The binder covers a shallow hollow on a eukaryotic peptidyl-prolyl cis-trans isomerase, where a floor of β-strands is bordered by a short helix and several loops. It is a nanobody, with three variable loops (CDR1 to CDR3) on a supporting framework. Every structure and outcome described here is computed, and none comes from a binding experiment.

Target sequence: MAGIPPDNWRPSAVTLDTSMGPITVELYWEHAPLTCRNFAELSRRGYYNGTKFHRIIKDFMVQGGDPTGTGRGGGSIYDGKHFADELHPELKFTGAGILAMANAGPDTNGSQFFLTLAPSQWLDAKHTIFGRVCQGLGTLNRLGMVETDSQDRPLDEVKILRANPQG

Starting nanobody: QVQLQESGGGLVQPGGSLRLSCAASGSIFLISALGWYRQAPGKQREQVATINRFGKLYYADSVKGRFTISRDNAKNTVYLQMNSLKPEDTAVYYCNARLPIPSYDGNESWGQGTQVTVSS

Residues are numbered sequentially along each chain, not by an antibody scheme. Each trial mutates the reference, meaning the best nanobody so far, which at first is the starting design.

## Trial 1: F54→H and Y104→W

In the binder, F54 of CDR2 rests against target D59. Y104 of CDR3 lies among target A102, N103, A104 and Q112, with hydrogen bonds to the target backbone at N103, T108 and G110. With F54→H and Y104→W, the modelled interface improves, and both mutations are carried forward.

The histidine reaches target K58 as well as D59. The tryptophan spreads its larger ring system against target H82 and T108, and binder R98 gains contact with target Q151. Broader packing may explain the gain, although this trial cannot divide it between the mutations.

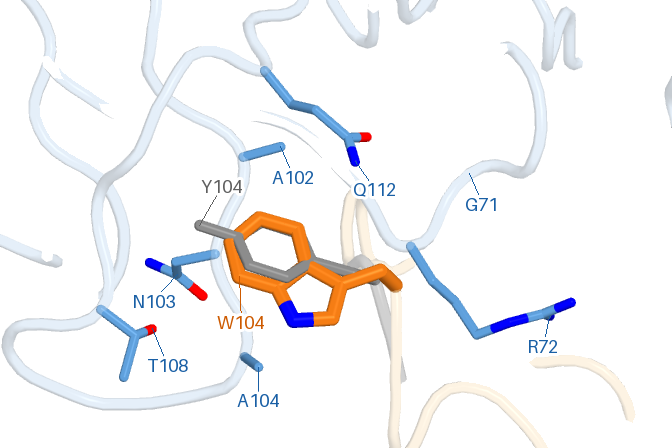
Y104→W is shown near target A102, N103, A104, T108 and Q112, with the old side chain gray, the new one orange and target residues blue. The close-ups each come from a single predicted structure, whose polar contacts are dashed; a bond that most other predictions lack is treated as absent in the text.

## Trial 2: R53→K and P100→G

Binder R53 only grazes target K58, D59 and F60, whereas P100 sits against target F60 and W122 and hydrogen-bonds to the latter through its backbone. The variant with R53→K and P100→G scores above the reference and replaces it.

The lysine makes no lasting contact, and the glycine merely brushes target R55, I57, F60 and W122. The contacts do not explain the improvement.

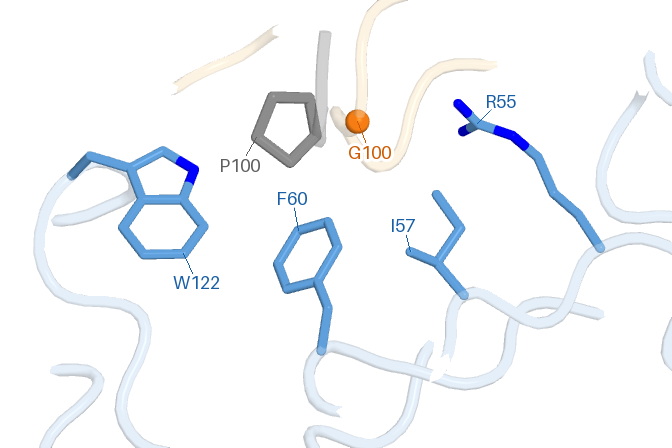
P100→G is shown beside target R55, I57, F60 and W122.

## Trial 3: Y58→F

Y58→F removes the hydroxyl from a CDR2 ring that leans on target S150. Computed binding is essentially unchanged, so the reference keeps its tyrosine. Phenylalanine touches target D149 and S150, which suggests that the ring alone serves adequately here.

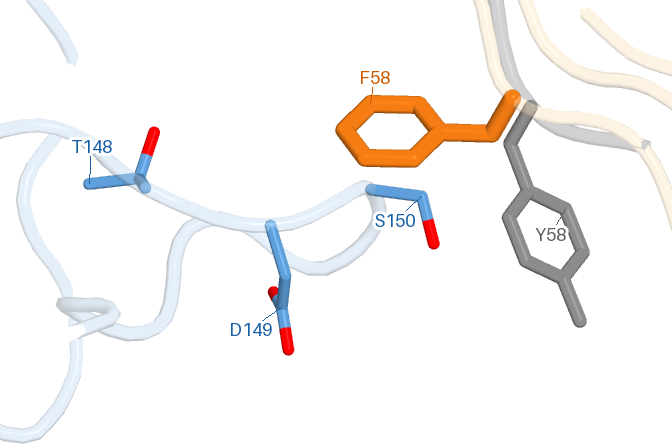
Y58→F is shown next to target T148, D149 and S150.

## Trial 4: P102→N

Binder P102 nestles against target F114, L123 and H127, and its backbone hydrogen-bonds to that of target N103. After P102→N, computed binding goes down sharply, and proline stays.

The variant cannot be placed reliably on the target, so its contacts are unknown. A likely reason for the loss is that a polar amide is poorly suited to this largely hydrophobic pocket.

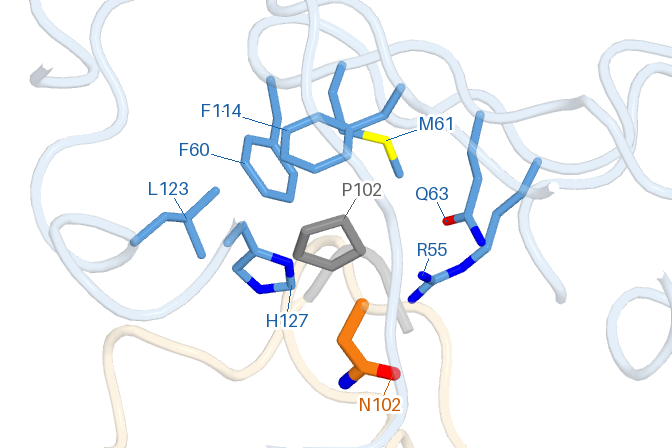
P102→N is laid onto the earlier design's pose, among target F60, M61, F114, L123 and H127.

## Trial 5: S32→P

S32→P alters a CDR1 residue that has only glancing contact with target D152. The modelled interface deteriorates greatly, and the mutation is dropped.

Proline lies against target I57, while binder D105 gains contact with target A104. These added contacts do not account for the loss. Proline restricts the backbone and removes both an amide hydrogen and the serine hydroxyl, so it may disturb the shape of CDR1.

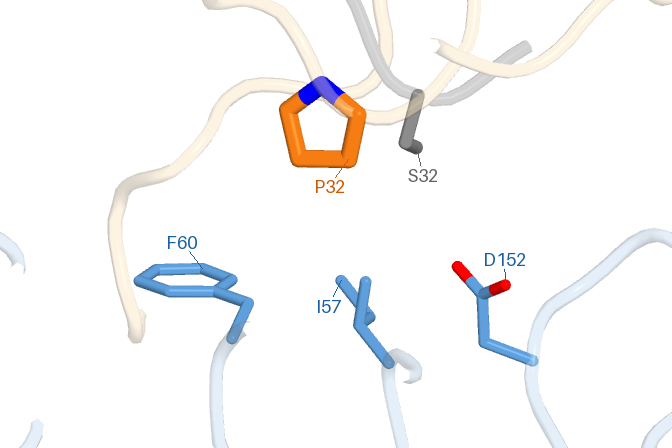
S32→P is shown with target I57, F60 and D152.

## Trial 6: S32→T and S103→L

Binder S32 again starts at the edge of target D152. Binder S103 hydrogen-bonds to the backbone of target N103 and, through its own backbone, to target Q63. Together, S32→T and S103→L score below the reference, and neither is kept.

Threonine meets target I57, and leucine meets target A104. The hydrogen bonds of S103 disappear, as does the one from binder W104 to target T108. Their loss plausibly outweighs the new packing, though either mutation could be responsible.

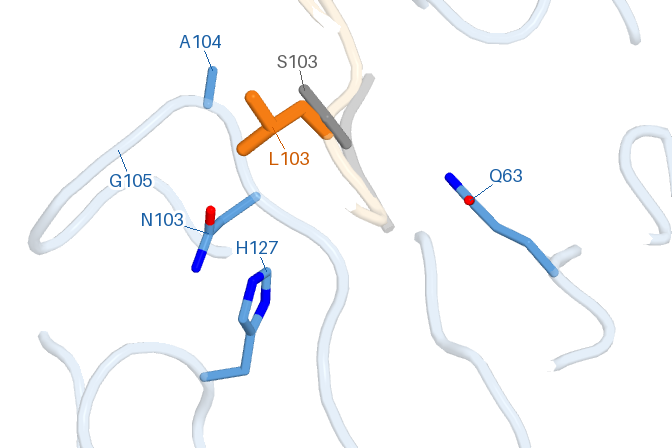
S103→L is shown near target Q63, N103, A104 and H127.

## Trial 7: L99→G

L99→G strips the side chain from a CDR3 residue whose backbone hydrogen-bonds to target R55. The variant scores far below the reference, so leucine remains.

Glycine preserves that bond, but contacts shift elsewhere. Binder Q47 and Y58 let go of target S150, and binder S103 loses its bond to target N103. Meanwhile, binder N52 and K56 reach target S150, and binder S32 bonds to target D152. Such scattered changes suggest that the leucine supports the binder's own conformation.

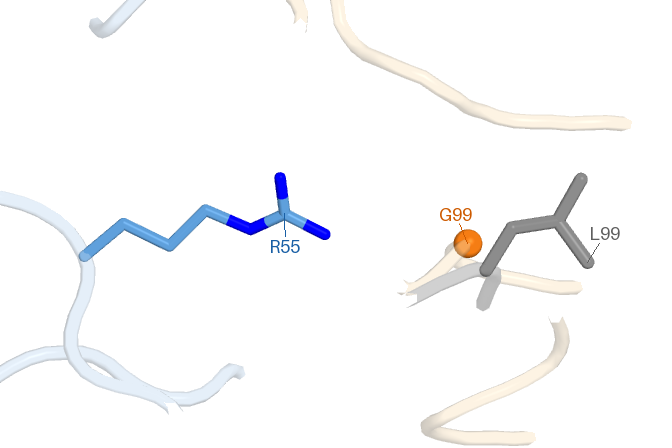
L99→G is shown beside target R55.

## Trial 8: H54→F

Binder H54 rests on target K58, and H54→F restores the starting residue. Computed binding goes down, and histidine is retained.

Phenylalanine still touches target K58, but binder L30 loses contact with target W122. This single reversal shows that histidine contributes in its own right, perhaps because a polar ring better suits the charged target residues K58 and D59.

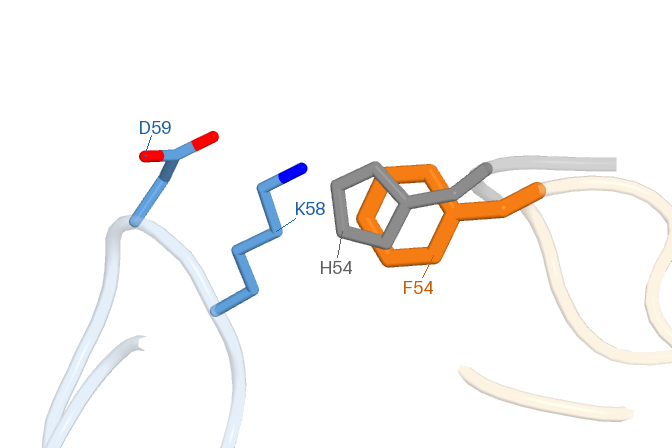
H54→F is shown against target K58 and D59.

## Trial 9: H54→D and W104→I

H54→D replaces the binder's ring on target K58. W104→I replaces one that spans target H82, A102, N103, A104, T108 and Q112 and hydrogen-bonds to the T108 backbone. The modelled interface deteriorates, and the reference stands.

Aspartate finds no stable partner. Isoleucine keeps the backbone bond to target N103 and touches target R72, but no longer reaches target H82, A104 or T108. The salt bridge from binder D105 to target R72 also goes, along with the bond from binder S103 to target N103. Either replacement may be too small for its site.

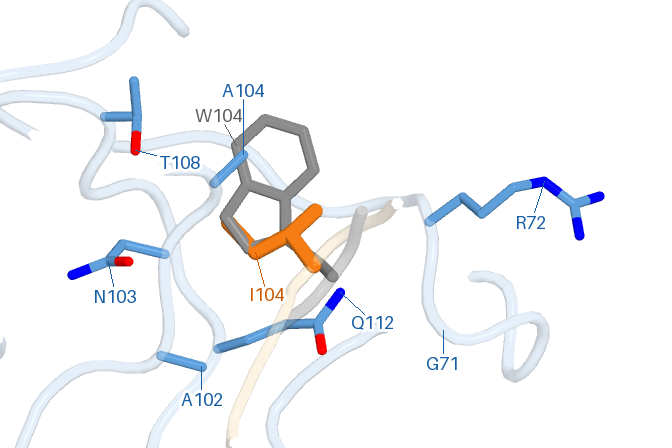
W104→I is shown among target R72, A102, N103, A104, T108 and Q112.

## Trial 10: G100→L

Binder G100 lies just within reach of target R55, I57, F60 and W122. With G100→L, computed binding goes up by a large margin, and this variant becomes the reference.

Leucine fits against target I57, F60 and W122, and its backbone hydrogen-bonds to W122. Binder H54 gains contact with target D59 and a bond to the K58 backbone, although binder W104 leaves target Q112. The likely source of the gain is burial of a hydrophobic patch that glycine leaves mostly uncovered.

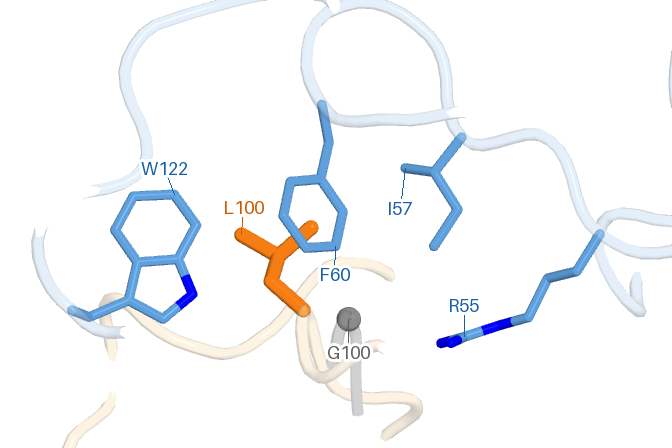
G100→L is shown with target R55, I57, F60 and W122.

## Trial 11: Y58→Q and I101→N

Y58→Q changes the binder residue resting on target S150, and I101→N changes one whose backbone bonds to target R55. The pair scores below the reference and is discarded.

Glutamine touches target D149 and S150 and bonds to the S150 backbone, while asparagine keeps the bond to target R55. Binder W104 regains target Q112, but binder H54 loses its bond to target K58. These mixed changes offer no clear explanation.

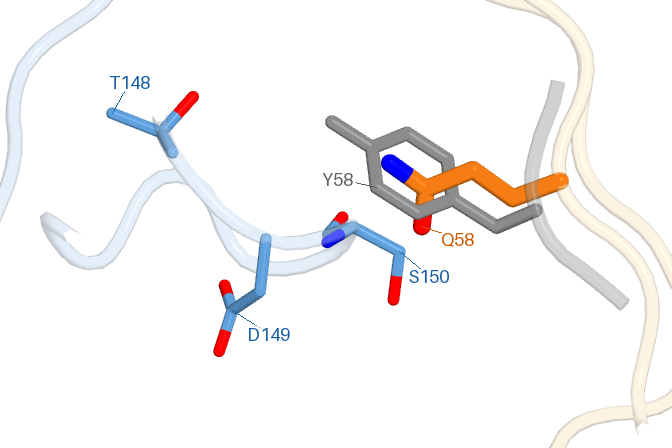
Y58→Q is shown beside target T148, D149 and S150.

## Trial 12: L100→M and W104→Y

Binder L100 covers target I57, F60 and W122, and binder W104 covers target H82, N103, A104 and T108. L100→M with W104→Y leaves computed binding about level, and the reference is unchanged.

Methionine holds target F60 and W122 but not I57. Tyrosine gives up target H82, reaches target A102 and Q112, and bonds to the target backbone at T108 and G110. Both sites appear to tolerate similar side chains, although opposing effects could be cancelling.

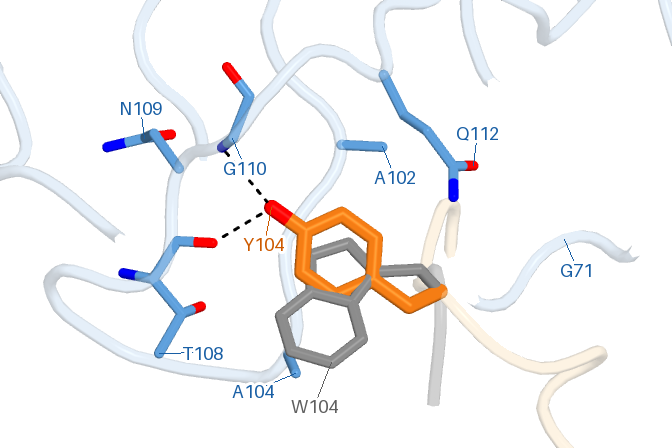
W104→Y is shown near target A102, A104, T108, G110 and Q112.

## Trial 13: Y58→R and R98→A

Binder Y58 contacts target S150, while binder R98 lies along target Q151 and forms a salt bridge with target D152. Under Y58→R and R98→A, the modelled interface deteriorates, so neither is adopted.

The new arginine touches target D149 and S150 and bonds to the T148 backbone. Alanine scarcely reaches target D152, and binder H54 parts from target K58. Losing both packing and charge pairing at position 98 is a plausible cause, but it is not tested alone.

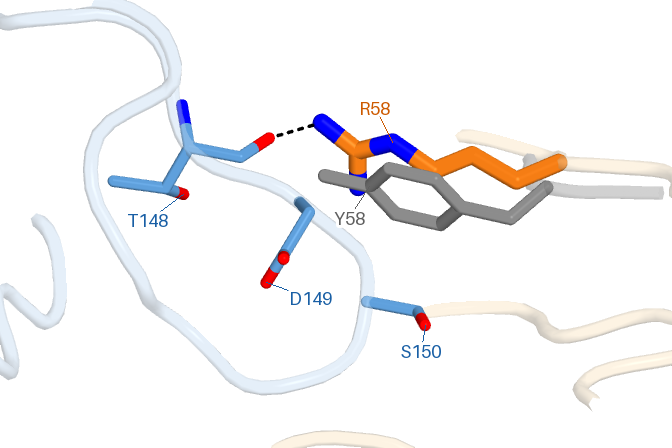
Y58→R is shown with target T148, D149 and S150.

## Trial 14: S32→I and L100→W

In this reference, binder S32 skims target I57, next to the patch of I57, F60 and W122 under binder L100. S32→I and L100→W enlarge both side chains. Computed binding goes down steeply, and the reference stays.

Isoleucine now lies on target I57, tryptophan retains only target F60 and W122, and binder H54 loses its hold on target K58 and D59. Crowding from either mutation may displace CDR2. Every tested replacement of S32 presses on target I57 and belongs to a poorer variant, which hints at limited room.

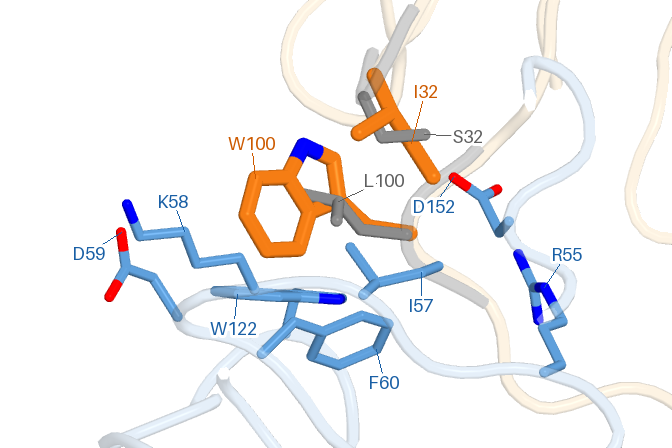
L100→W and S32→I are shown among target I57, K58, D59, F60 and W122.

## Trial 15: Y58→R and P102→V

Y58→R again changes the binder's contact with target S150, now alongside P102→V in the pocket of target F60, F114, L123 and H127. The variant scores about the same as the reference and does not replace it.

Arginine again bonds to the backbone of target T148. Valine keeps the backbone bond to target N103 and settles against target F60, M61, Q63, A102 and F114. Set beside the asparagine result, this suggests that the pocket favors a compact nonpolar residue, not necessarily proline, although the arginine could be masking a cost.

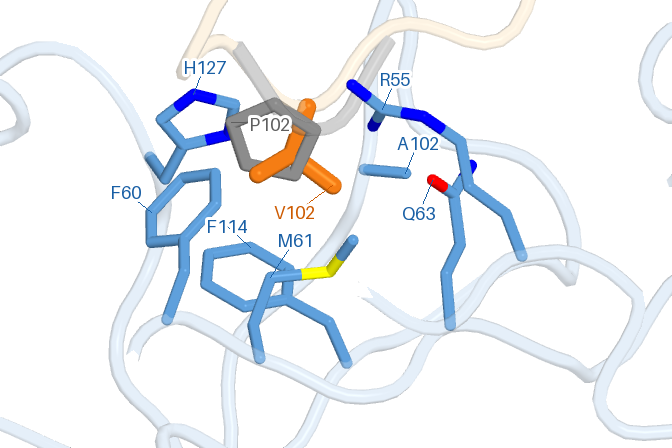
P102→V is shown among target F60, M61, Q63, A102 and F114.

## Trial 16: R98→H and N107→D

Binder R98 touches target Q151 and pairs with target D152, while binder N107 rests against target R55. R98→H and N107→D make no appreciable difference to computed binding, and neither is carried forward.

Histidine keeps the contact with target Q151 but lacks the salt bridge, whereas aspartate forms a new one with target R55. Binder H54 also loses its bond to target K58 and its contact with D59. One charge pair may be compensating for the other.

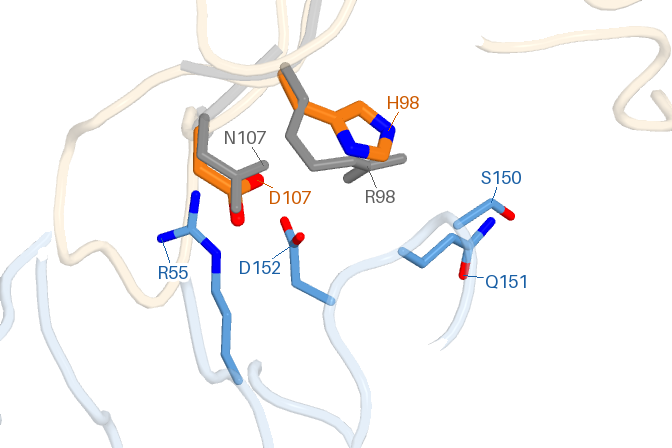
R98→H and N107→D are shown with target R55, S150, Q151 and D152.

## What the target favors

The best design is the reference from trial 10, which scores far above the start and has a confidently predicted interface. Its net mutations are R53→K, F54→H, P100→L (by way of glycine) and Y104→W.

Final nanobody: QVQLQESGGGLVQPGGSLRLSCAASGSIFLISALGWYRQAPGKQREQVATINKHGKLYYADSVKGRFTISRDNAKNTVYLQMNSLKPEDTAVYYCNARLLIPSWDGNESWGQGTQVTVSS

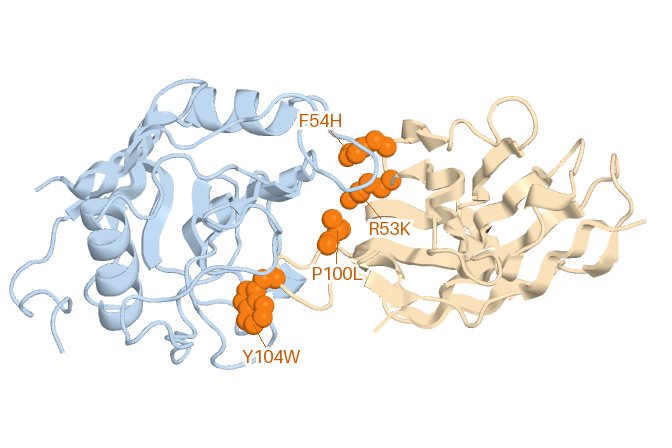
The whole final complex is shown with the target pale blue, the binder pale orange and the side chains that differ from the start as orange spheres.

The predictions favor an interface carried by binder residues 99 to 104, whose backbone hydrogen-bonds to target R55, Q63, N103 and W122. Within this stretch they favor leucine at 99, probably as structural support, and a medium-sized hydrophobic side chain at 100, with leucine best supported. Position 102 suits proline or perhaps valine. Paired mutations point more tentatively to serine at 103 and to tryptophan or tyrosine at 104.

Around this core, the predictions favor histidine at binder position 54, beside target K58 and D59, and a side chain at 98 long enough to reach target Q151, while position 58 accepts tyrosine or phenylalanine. The clearest changes to avoid in the binder are asparagine at 102, glycine at 99 or in place of leucine at 100, and proline at 32. Added bulk at 32 is also suspect, especially together with tryptophan at 100.